Designing a minibinder against a Corynebacterium massiliense DUF1868 protein

How does a small helical protein grip a surface that mixes oily rings with charges of both signs? Nonpolar groups gain from being covered, while charged groups give up water reluctantly. Our site on the DUF1868 domain-containing protein of Corynebacterium massiliense poses this problem, with proline and tryptophan lying among arginines and glutamates.

Here is the target: MSTDYTPINNPRTWEKFDERGRAKLHRGSTIVSRLRPGCEVFHLGQRIQDDLARTELADQFALTPPNSFHMTVYEGLKNRAYIGQEEIYPGWLVSSDFPDIVHELRQRLVEADIPPAPELRMRVVGVRPVAEALTLVVEPQDEQMRDDLIQFRANIAEVWGLPVRSLNEYFFHITLGYRLSDPRDTQELNEELTEKYASWATGVPELERPALTIFDDMLAFPPIHYL

And here is our starting binder, 85 residues long: GGDDDDDEELLEKQKELVRKALKLSKGIDEDVVEMALIVVLIVFDENSPPMINRGISWFQNQAKEDPEYREFYEELVELLEEYRQ

Computed backbone of the complex, before any changes:
């Protein structure tokens, strides 16, 4: 069966999912905090996914498994991004194969013995437009949490020496699904669902201790070292 | 083996294309460069005519929709067209 939609023109989706919503090999190592199964925000994520699945957009999103729900704390290394970038990435990284790189990332964190991760006091404040993604928007509960996160992220950045973007202005979020279709054909429905899910989007996510993960795709993020 | 040598040649082509894209990226906004490099990497990871053409089409569309960086996008089109050959 062919798809009934025009594919979204978004390279970030192209690298993660094919046009039928099947996960592609997309390997990386990222620090995330898993959303605790069974907490209020976990149920909110499932509720949004279930509601979307009952609309005509059901096959136009690649919904992630709820067991994969997480908040990225620090984007580490994603799918060969270092290839050809010797001027930007550390020498120890660009001269190694991917499995050795992940081992080195872990070893450097262990040896640096940075201060432990702070307790993550975040809140759900909204959703991204359904036209773009299926995503909960999350923010620090107060300035102290924001400052603690900035410092924790800065400590990691110093350990790894990876290129850093938006160290102090990182957009925290919890992904529920990736849009596969061009949103222009369903503008009214996109806006309607965005308003609906925004009206539901409250709560305090129960986030597990941050962990360095290794992943092969967007479906699972196994931890290899807790921070 | 001979299969290992072929993989090394492909990797070197991928590295060279990324290096050329980075050279073209001097003075270009960081977010624009990031997306462009994502496209370049996807094109080479799949290394297939349909994906190469999709990458070219994406840059052509960006040249129209983001005229501030039109010249940059057009140079990337040329880069991918050379690679396709």
């Amino acid at each position: 069966m062919s798809t009934d939609y025009t594919p979204i023109n978004n390279p970030r989706t192209w690298e993660k999912f094919d046009e039928r919503g099947r996960a592609k090999l997309h390997r990386g190592s990222t620090i995330v905090s898993r959303l605790r199964p069974g907490c209020e925000v976990f149920h909110l994520g499932q509720r949004i996914q279930d509601d979307l699945a009952r609309t005509e957009l059901a096959d136009q999103f690649a919904l992630t498994p709820p067991n994969s729900f997480h908040m990225t704390v620090y984007e580490g290394l994603k799918n060969r991004a270092y290839i050809g970038q010797e001027e930007i990435y550390p020498g120890w990284l660009v001269s190694s194969d991917f499995p050795d790189i992940v081992h080195e990332l872990r070893q450097r964190l262990v040896e640096a013995d940075i201060p432990p991760a702070p307790e993550l006091r975040m809140r759900v404040v909204g959703v991204r437009p359904v036209a773009e993604a299926l995503t909960l928007v999350v923010e620090p509960q107060d300035e102290q949490m924001r400052d603690d996160l900035i410092q924790f992220r800065a400590n990691i950045a110093e350990v790894w020496g990876l290129p850093v973007r938006s160290l102090n202005e990182y957009f925290f979020h919890i992904t529920l699904g990736y849009r596969l279709s061009d949103p222009r054909d369903t503008q009214e429905l996109n806006e309607e669902l965005t308003e609906k899910y925004a009206s539901w989007a409250t709560g305090v996510p129960e986030l597990e201790r941050p962990a360095l993960t290794i992943f092969d795709d967007m479906l699972a993020f196994p931890p290899i070292h807790y921070l | 083996g001979g299969d290992d040598d072929d993989d090394e040649e492909l990797l070197e082509k991928q590295k060279e294309l990324v290096r050329k894209a980075l050279k073209l990226s001097k003075g270009i906004d960081e977010d624009v460069v990031e997306m462009a490099l994502i496209v370049v990497l996807i094109v080479f990871d799949e290394n297939s005519p349909p994906m190469i053409n999709r990458g070219i089409s994406w840059f052509q569309n960006q040249a129209k929709e983001d005229p501030e960086y039109r010249e940059f996008y057009e140079e990337l089109v040329e880069l991918l067209e050379e690679y396709r050959q």

None of these binders has been made or assayed, so every structure and outcome is a prediction. Each round mutates the incumbent, the best binder so far. Mutations are always in the binder, and their contact partners are always in the target.

We begin with alanine 21 to leucine and isoleucine 42 to leucine. The alanine has no lasting contact, while the isoleucine, on helix 2, rests against the target's Pro11, Trp14 and Glu15. The pair is predicted to stabilize the complex and gives us a new incumbent. Leu42 keeps those neighbors, and Leu21 stays off the interface. Better fit or a steadier helix could be responsible, but the contacts do not tell us.

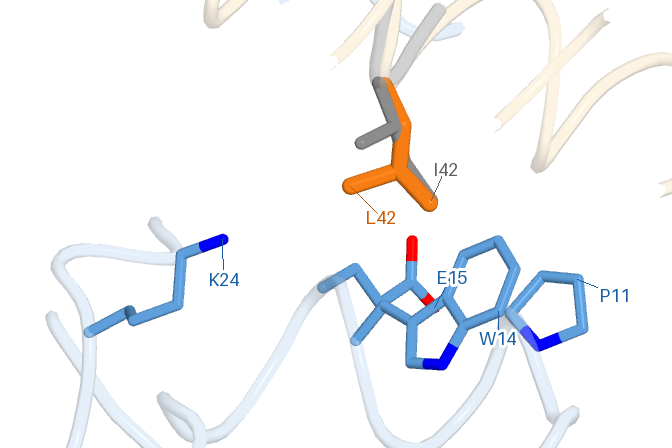
Isoleucine 42 to leucine, with the old side chain gray, the new one orange, and target Pro11, Trp14, Glu15 and Lys24 blue. Dashes in these pictures mark polar contacts in a single prediction; a bond that most other predictions lack is treated as absent in the text.

Round two brings glutamate 16 to arginine, away from the interface, and tryptophan 58 to tyrosine, where helix 3 meets target Pro11 and Trp14. The mutations are predicted to be tolerated without gain, so the incumbent stays. Tyr58 touches both residues plus Asn9, suggesting that a smaller aromatic ring can serve.

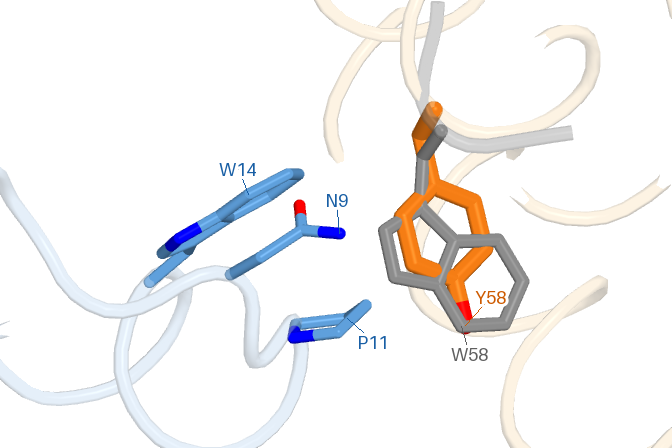
Tryptophan 58 to tyrosine, beside target Asn9, Pro11 and Trp14.

Next come glutamine 14 to phenylalanine and leucine 42 to arginine. The glutamine, on helix 1, hydrogen-bonds to target Arg80, and the leucine covers Pro11, Trp14 and Glu15. This is predicted to be severely damaging, and no reliable binding arrangement emerges. Placing a charge against nonpolar rings may be costly, as may losing the hydrogen bond.

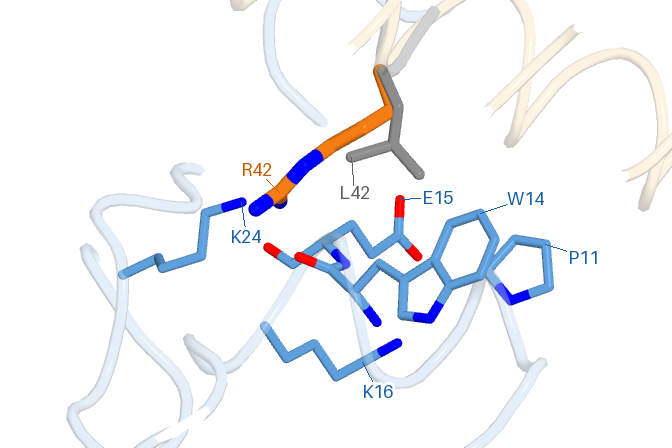
Leucine 42 to arginine, overlaid on the earlier pose near target Pro11, Trp14 and Glu15.

Round four pairs glutamine 14 to glutamate, again opposite target Arg80, with aspartate 31 to glutamate, at a helix 2 position lacking a regular partner. Predicted stability is essentially unchanged, and neither is kept. The binder's Glu14 forms a salt bridge with Arg80 and touches Ile83, while its Glu31 pairs with Arg12. Packing lost at binder Val18 and Leu41 may offset these gains.

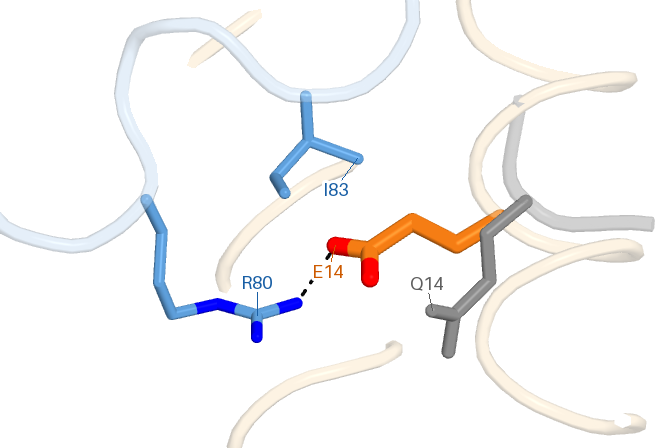
Glutamine 14 to glutamate, with target Arg80 and Ile83.

Now consider leucine 22 to phenylalanine and isoleucine 38 to lysine. The leucine, on helix 1, touches target Gln85 and Ile88; the isoleucine, on helix 2, touches Pro11 and Arg12. Together they are predicted to destabilize the complex greatly. Phe22 keeps its partners, but Lys38 leaves Pro11 and pairs with Glu15, and binder Glu34 loses its bridge to Arg12. The new ion pair may be poor compensation.

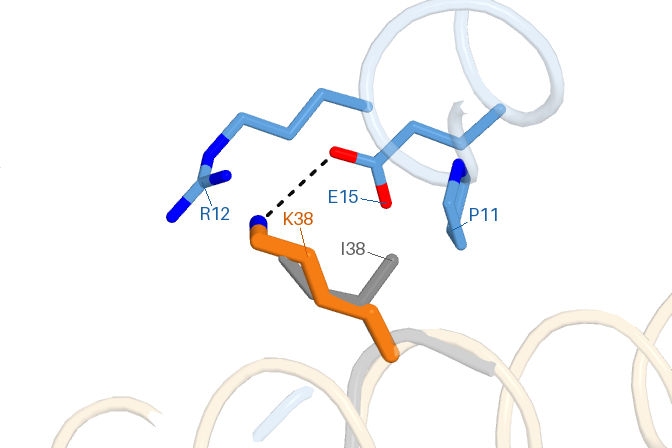
Isoleucine 38 to lysine, among target Pro11, Arg12 and Glu15.

Round six makes methionine 35 to glutamine and isoleucine 38 to leucine, both over target Pro11 and Arg12. The result is predicted to be damaging. Leu38 retains both contacts, whereas Gln35 only grazes Arg12. Less nonpolar cover on the proline is a likely cause, though leucine's different branching could also matter.

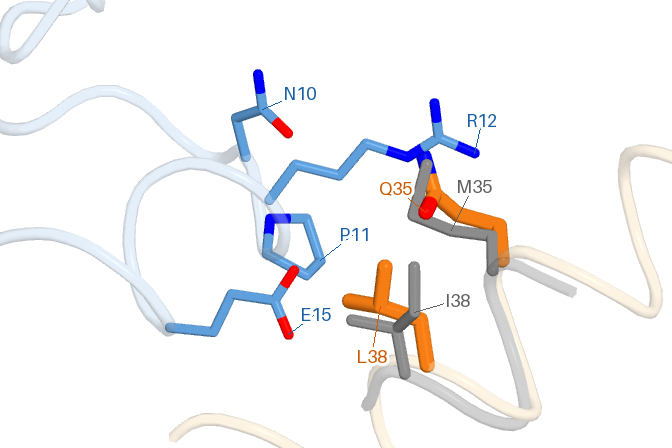
Isoleucine 38 to leucine and methionine 35 to glutamine, near target Pro11 and Arg12.

Round seven combines leucine 22 to serine, glutamate 34 to tyrosine and arginine 54 to isoleucine. The leucine meets target Gln85 and Ile88, the glutamate on helix 2 bridges Arg12 and Arg165, and the arginine on helix 3 lies against Trp14. The predicted damage is large, with no trustworthy pose. Removing the acid between two arginines is one plausible cause.

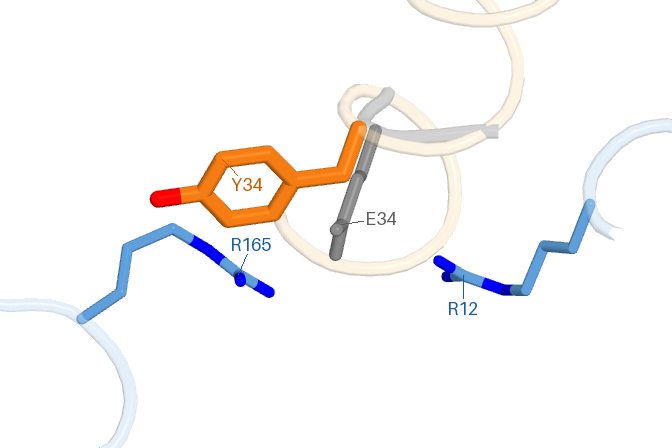
Glutamate 34 to tyrosine, superimposed on the earlier pose with target Arg12 and Arg165.

We turn to glutamate 30 to tryptophan, beside target Arg165, and leucine 42 to methionine, over Pro11, Trp14 and Glu15. These are predicted to destabilize the complex. Trp30 still touches Arg165, but Met42 misses Pro11. A flexible methionine may fit less snugly, and losing an acid near the arginine may contribute.

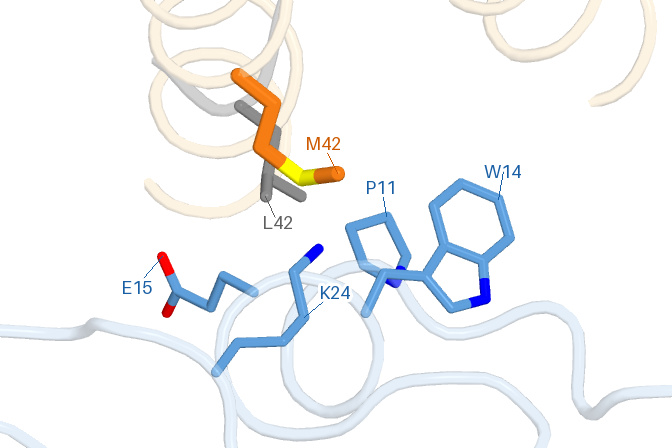
Leucine 42 to methionine, with target Pro11, Trp14 and Glu15.

Round nine takes leucine 11 to methionine, glutamate 34 to histidine and glutamate 46 to arginine. The leucine touches target Ile83, Glu34 pairs with Arg12 and Arg165, and Glu46 reaches from a binder loop to Lys24. The set is predicted to be very damaging, leaving the binder without a credible placement. Two acids facing positive charges are gone, which probably spoils the electrostatic match.

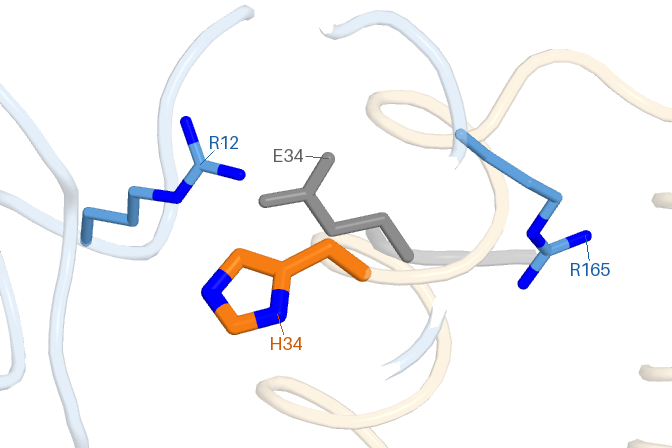
Glutamate 34 to histidine, with target Arg12 and Arg165.

In round ten we have glutamine 14 to glutamate, arginine 19 to lysine and leucine 41 to histidine. The old residues respectively hydrogen-bond to target Arg80, pair with Glu86 and touch Ala81. This combination is predicted to be advantageous, and all three enter the incumbent. Glu14 bridges to Arg80 and touches Ile83, while Lys19 keeps Glu86. His41, on helix 2, hydrogen-bonds to the Arg80 backbone and lies against Arg80 and Ile83. A ring that both packs and bonds may suit this loop, although its contribution is not isolated.

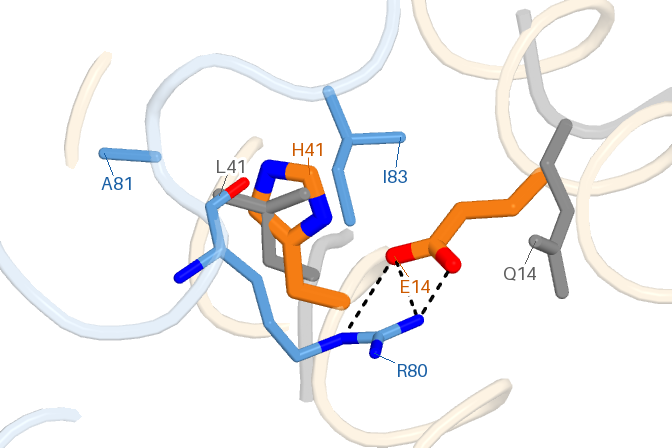
Leucine 41 to histidine and glutamine 14 to glutamate, by target Arg80, Ala81 and Ile83.

Then come glutamate 34 to alanine and isoleucine 38 to tyrosine. The acid holds target Arg12 and Arg165, and the isoleucine now meets Pro11 and Glu15. The pair is predicted to destabilize the complex severely. No dependable pose remains, so we can only suspect lost salt bridges and crowding by the ring.

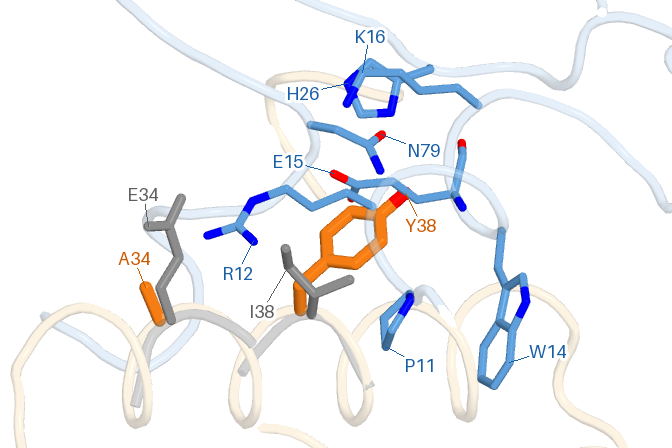
Isoleucine 38 to tyrosine and glutamate 34 to alanine, placed on the earlier pose near target Pro11, Arg12 and Glu15.

Round twelve alters helix 2 with valine 39 to phenylalanine, leucine 42 to asparagine and phenylalanine 44 to serine. The valine touches target Pro11, the leucine meets Trp14 and Glu15, and the phenylalanine brushes Arg80. The changes are predicted to be highly damaging. Asn42 hydrogen-bonds to Glu15 but leaves Trp14, Phe39 reaches that ring, and Ser44 has no lasting partner. A polar bond seems a poor substitute for leucine's packing.

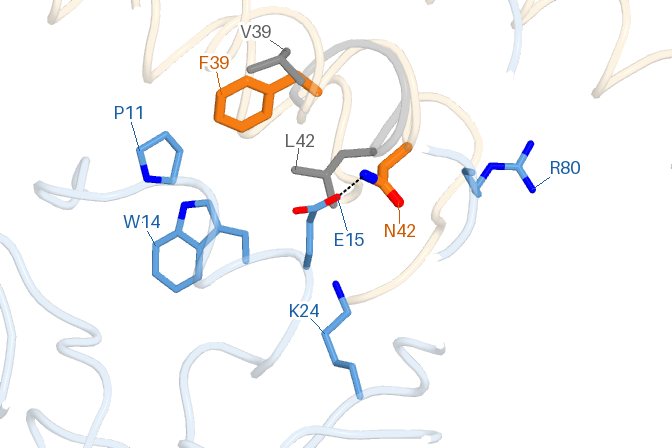
Leucine 42 to asparagine and valine 39 to phenylalanine, around target Pro11, Trp14 and Glu15.

Round thirteen tries aspartate 31 to glutamate, where the aspartate now pairs with target Arg165, and arginine 84 to lysine, off the interface on helix 4. They are predicted to be tolerated, and the incumbent is unchanged. Glu31 reaches both Arg12 and Arg165, but the added bridge may only repay the cost of ordering a longer side chain.

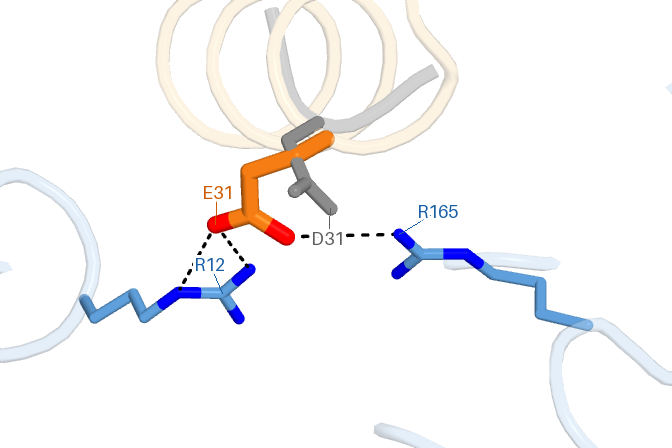
Aspartate 31 to glutamate, beside target Arg12 and Arg165.

What about valine 18 to leucine with isoleucine 38 to threonine? The valine, on helix 1, sits against target Gly84, and the isoleucine against Pro11 and Glu15. A large destabilization is predicted. Thr38 keeps only Pro11, Leu18 shifts to Ile83, and neighboring binder residues lose packing on that loop. Threonine may underfill its space while leucine displaces helix 1.

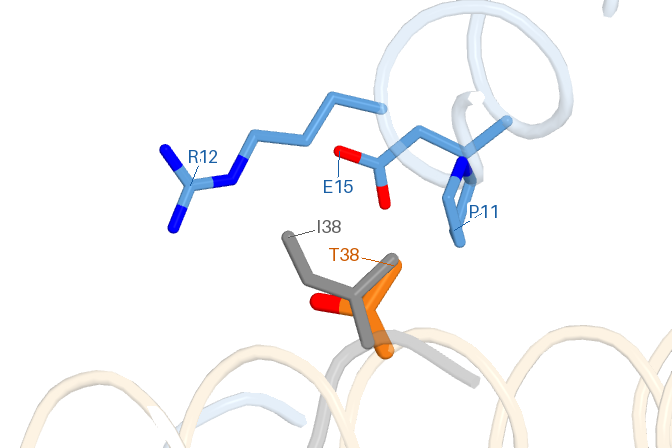
Isoleucine 38 to threonine, with target Pro11, Arg12 and Glu15.

Round fifteen introduces glutamate 14 to methionine, methionine 51 to glutamine and arginine 54 to phenylalanine. The glutamate meets target Arg80 and Ile83; the other two cover Trp14, with the arginine also bridging to Glu19. This is predicted to be strongly damaging. Met14 keeps its neighbors without the salt bridge, while binder Gln51, Phe54 and Trp58 all lose Trp14. Uncovering that ring and losing ion pairs probably both matter.

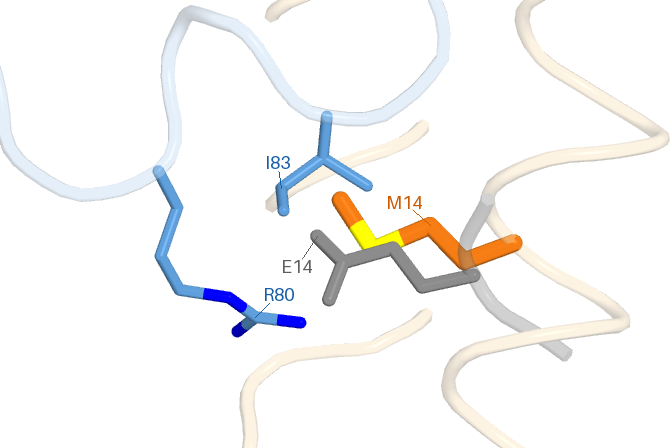
Glutamate 14 to methionine, near target Arg80 and Ile83.

Next are lysine 19 to asparagine, leucine 42 to asparagine and arginine 54 to valine. The lysine pairs with target Glu86, the leucine touches Trp14 and Glu15, and the arginine engages Trp14 and Glu19. They are predicted to destabilize the complex sharply. Asn19 merely skims Gly84, Asn42 retains only Glu15, and Val54 only Trp14. The likely cost is lost salt bridges together with thinner nonpolar packing.

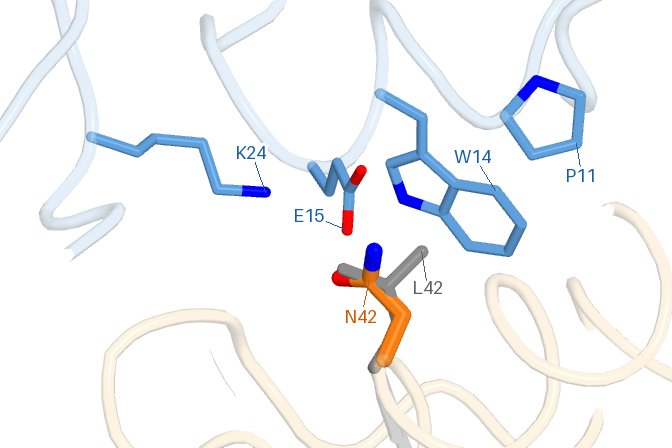
Leucine 42 to asparagine, with target Pro11, Trp14 and Glu15.

Round seventeen joins isoleucine 38 to leucine, leucine 42 to phenylalanine and arginine 54 to glutamate. Between them, the old residues contact target Pro11, Trp14, Glu15 and Glu19. Heavy damage is predicted. The binder adopts a different pose, with Leu38 on target Leu77, Phe42 among Tyr74, Gly76, Trp160 and Leu162, and Glu54 loosely near Arg165. Added bulk and a reversed charge may disfavor the original fit.

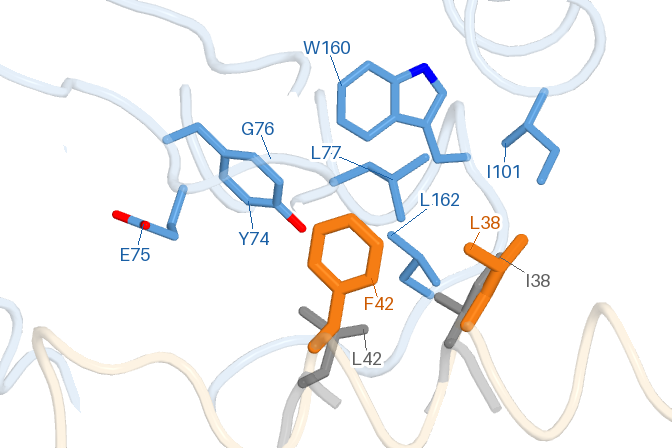
Leucine 42 to phenylalanine and isoleucine 38 to leucine, with the old binder overlaid on the new pose near target Tyr74, Leu77, Trp160 and Leu162.

Round eighteen offers valine 18 to tyrosine, opposite target Gly84, and leucine 42 to histidine, opposite Trp14 and Glu15. The pair is predicted to be severely damaging, and no convincing complex emerges. Tyrosine may be too large so near the target backbone, and histidine too polar for its site.

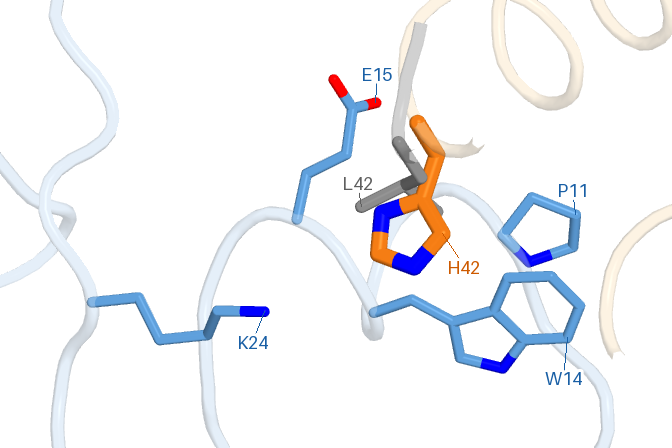
Leucine 42 to histidine, with target Pro11, Trp14 and Glu15.

The best design overall is therefore the incumbent from round ten, confidently modelled and predicted to bind better than the start. It carries glutamine 14 to glutamate, arginine 19 to lysine, alanine 21 to leucine, leucine 41 to histidine and isoleucine 42 to leucine.

Its sequence is: GGDDDDDEELLEKEKELVKKLLKLSKGIDEDVVEMALIVVHLVFDENSPPMINRGISWFQNQAKEDPEYREFYEELVELLEEYRQ

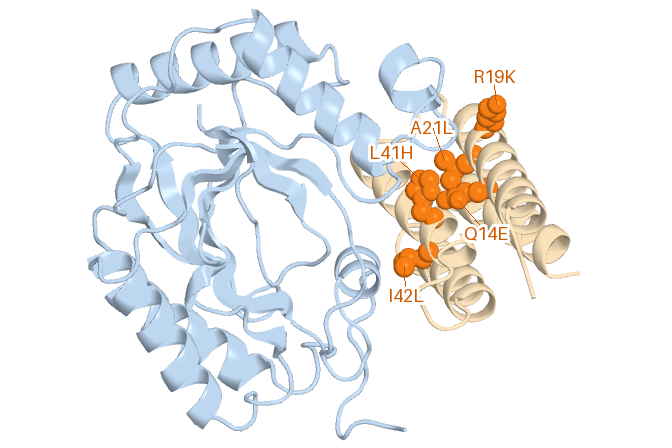
The final complex, with the target pale blue, the binder pale orange, and side chains that differ from the start as orange spheres.

So what does this target want? Because mutations came in groups, each preference is an inference. The predictions favor nonpolar cover over target Pro11 and Trp14, supplied by binder Met35, Ile38, Val39, Leu42 and Met51, with tryptophan or tyrosine at 58. Around that center they favor matched charges: binder Glu34 between target Arg12 and Arg165, Arg54 across Trp14 toward Glu19, and a positive residue at 19 facing Glu86. At the target loop from Arg80 to Gly84, they favor binder Glu14 and His41 together, beside a compact Val18.

The predictions argue against polar, charged or aromatic replacements at binder positions 38 and 42, and against removing the acid at 34 or the arginine at 54. Extra salt bridges alone bring no assured predicted gain, least of all when nonpolar packing is given up to make them.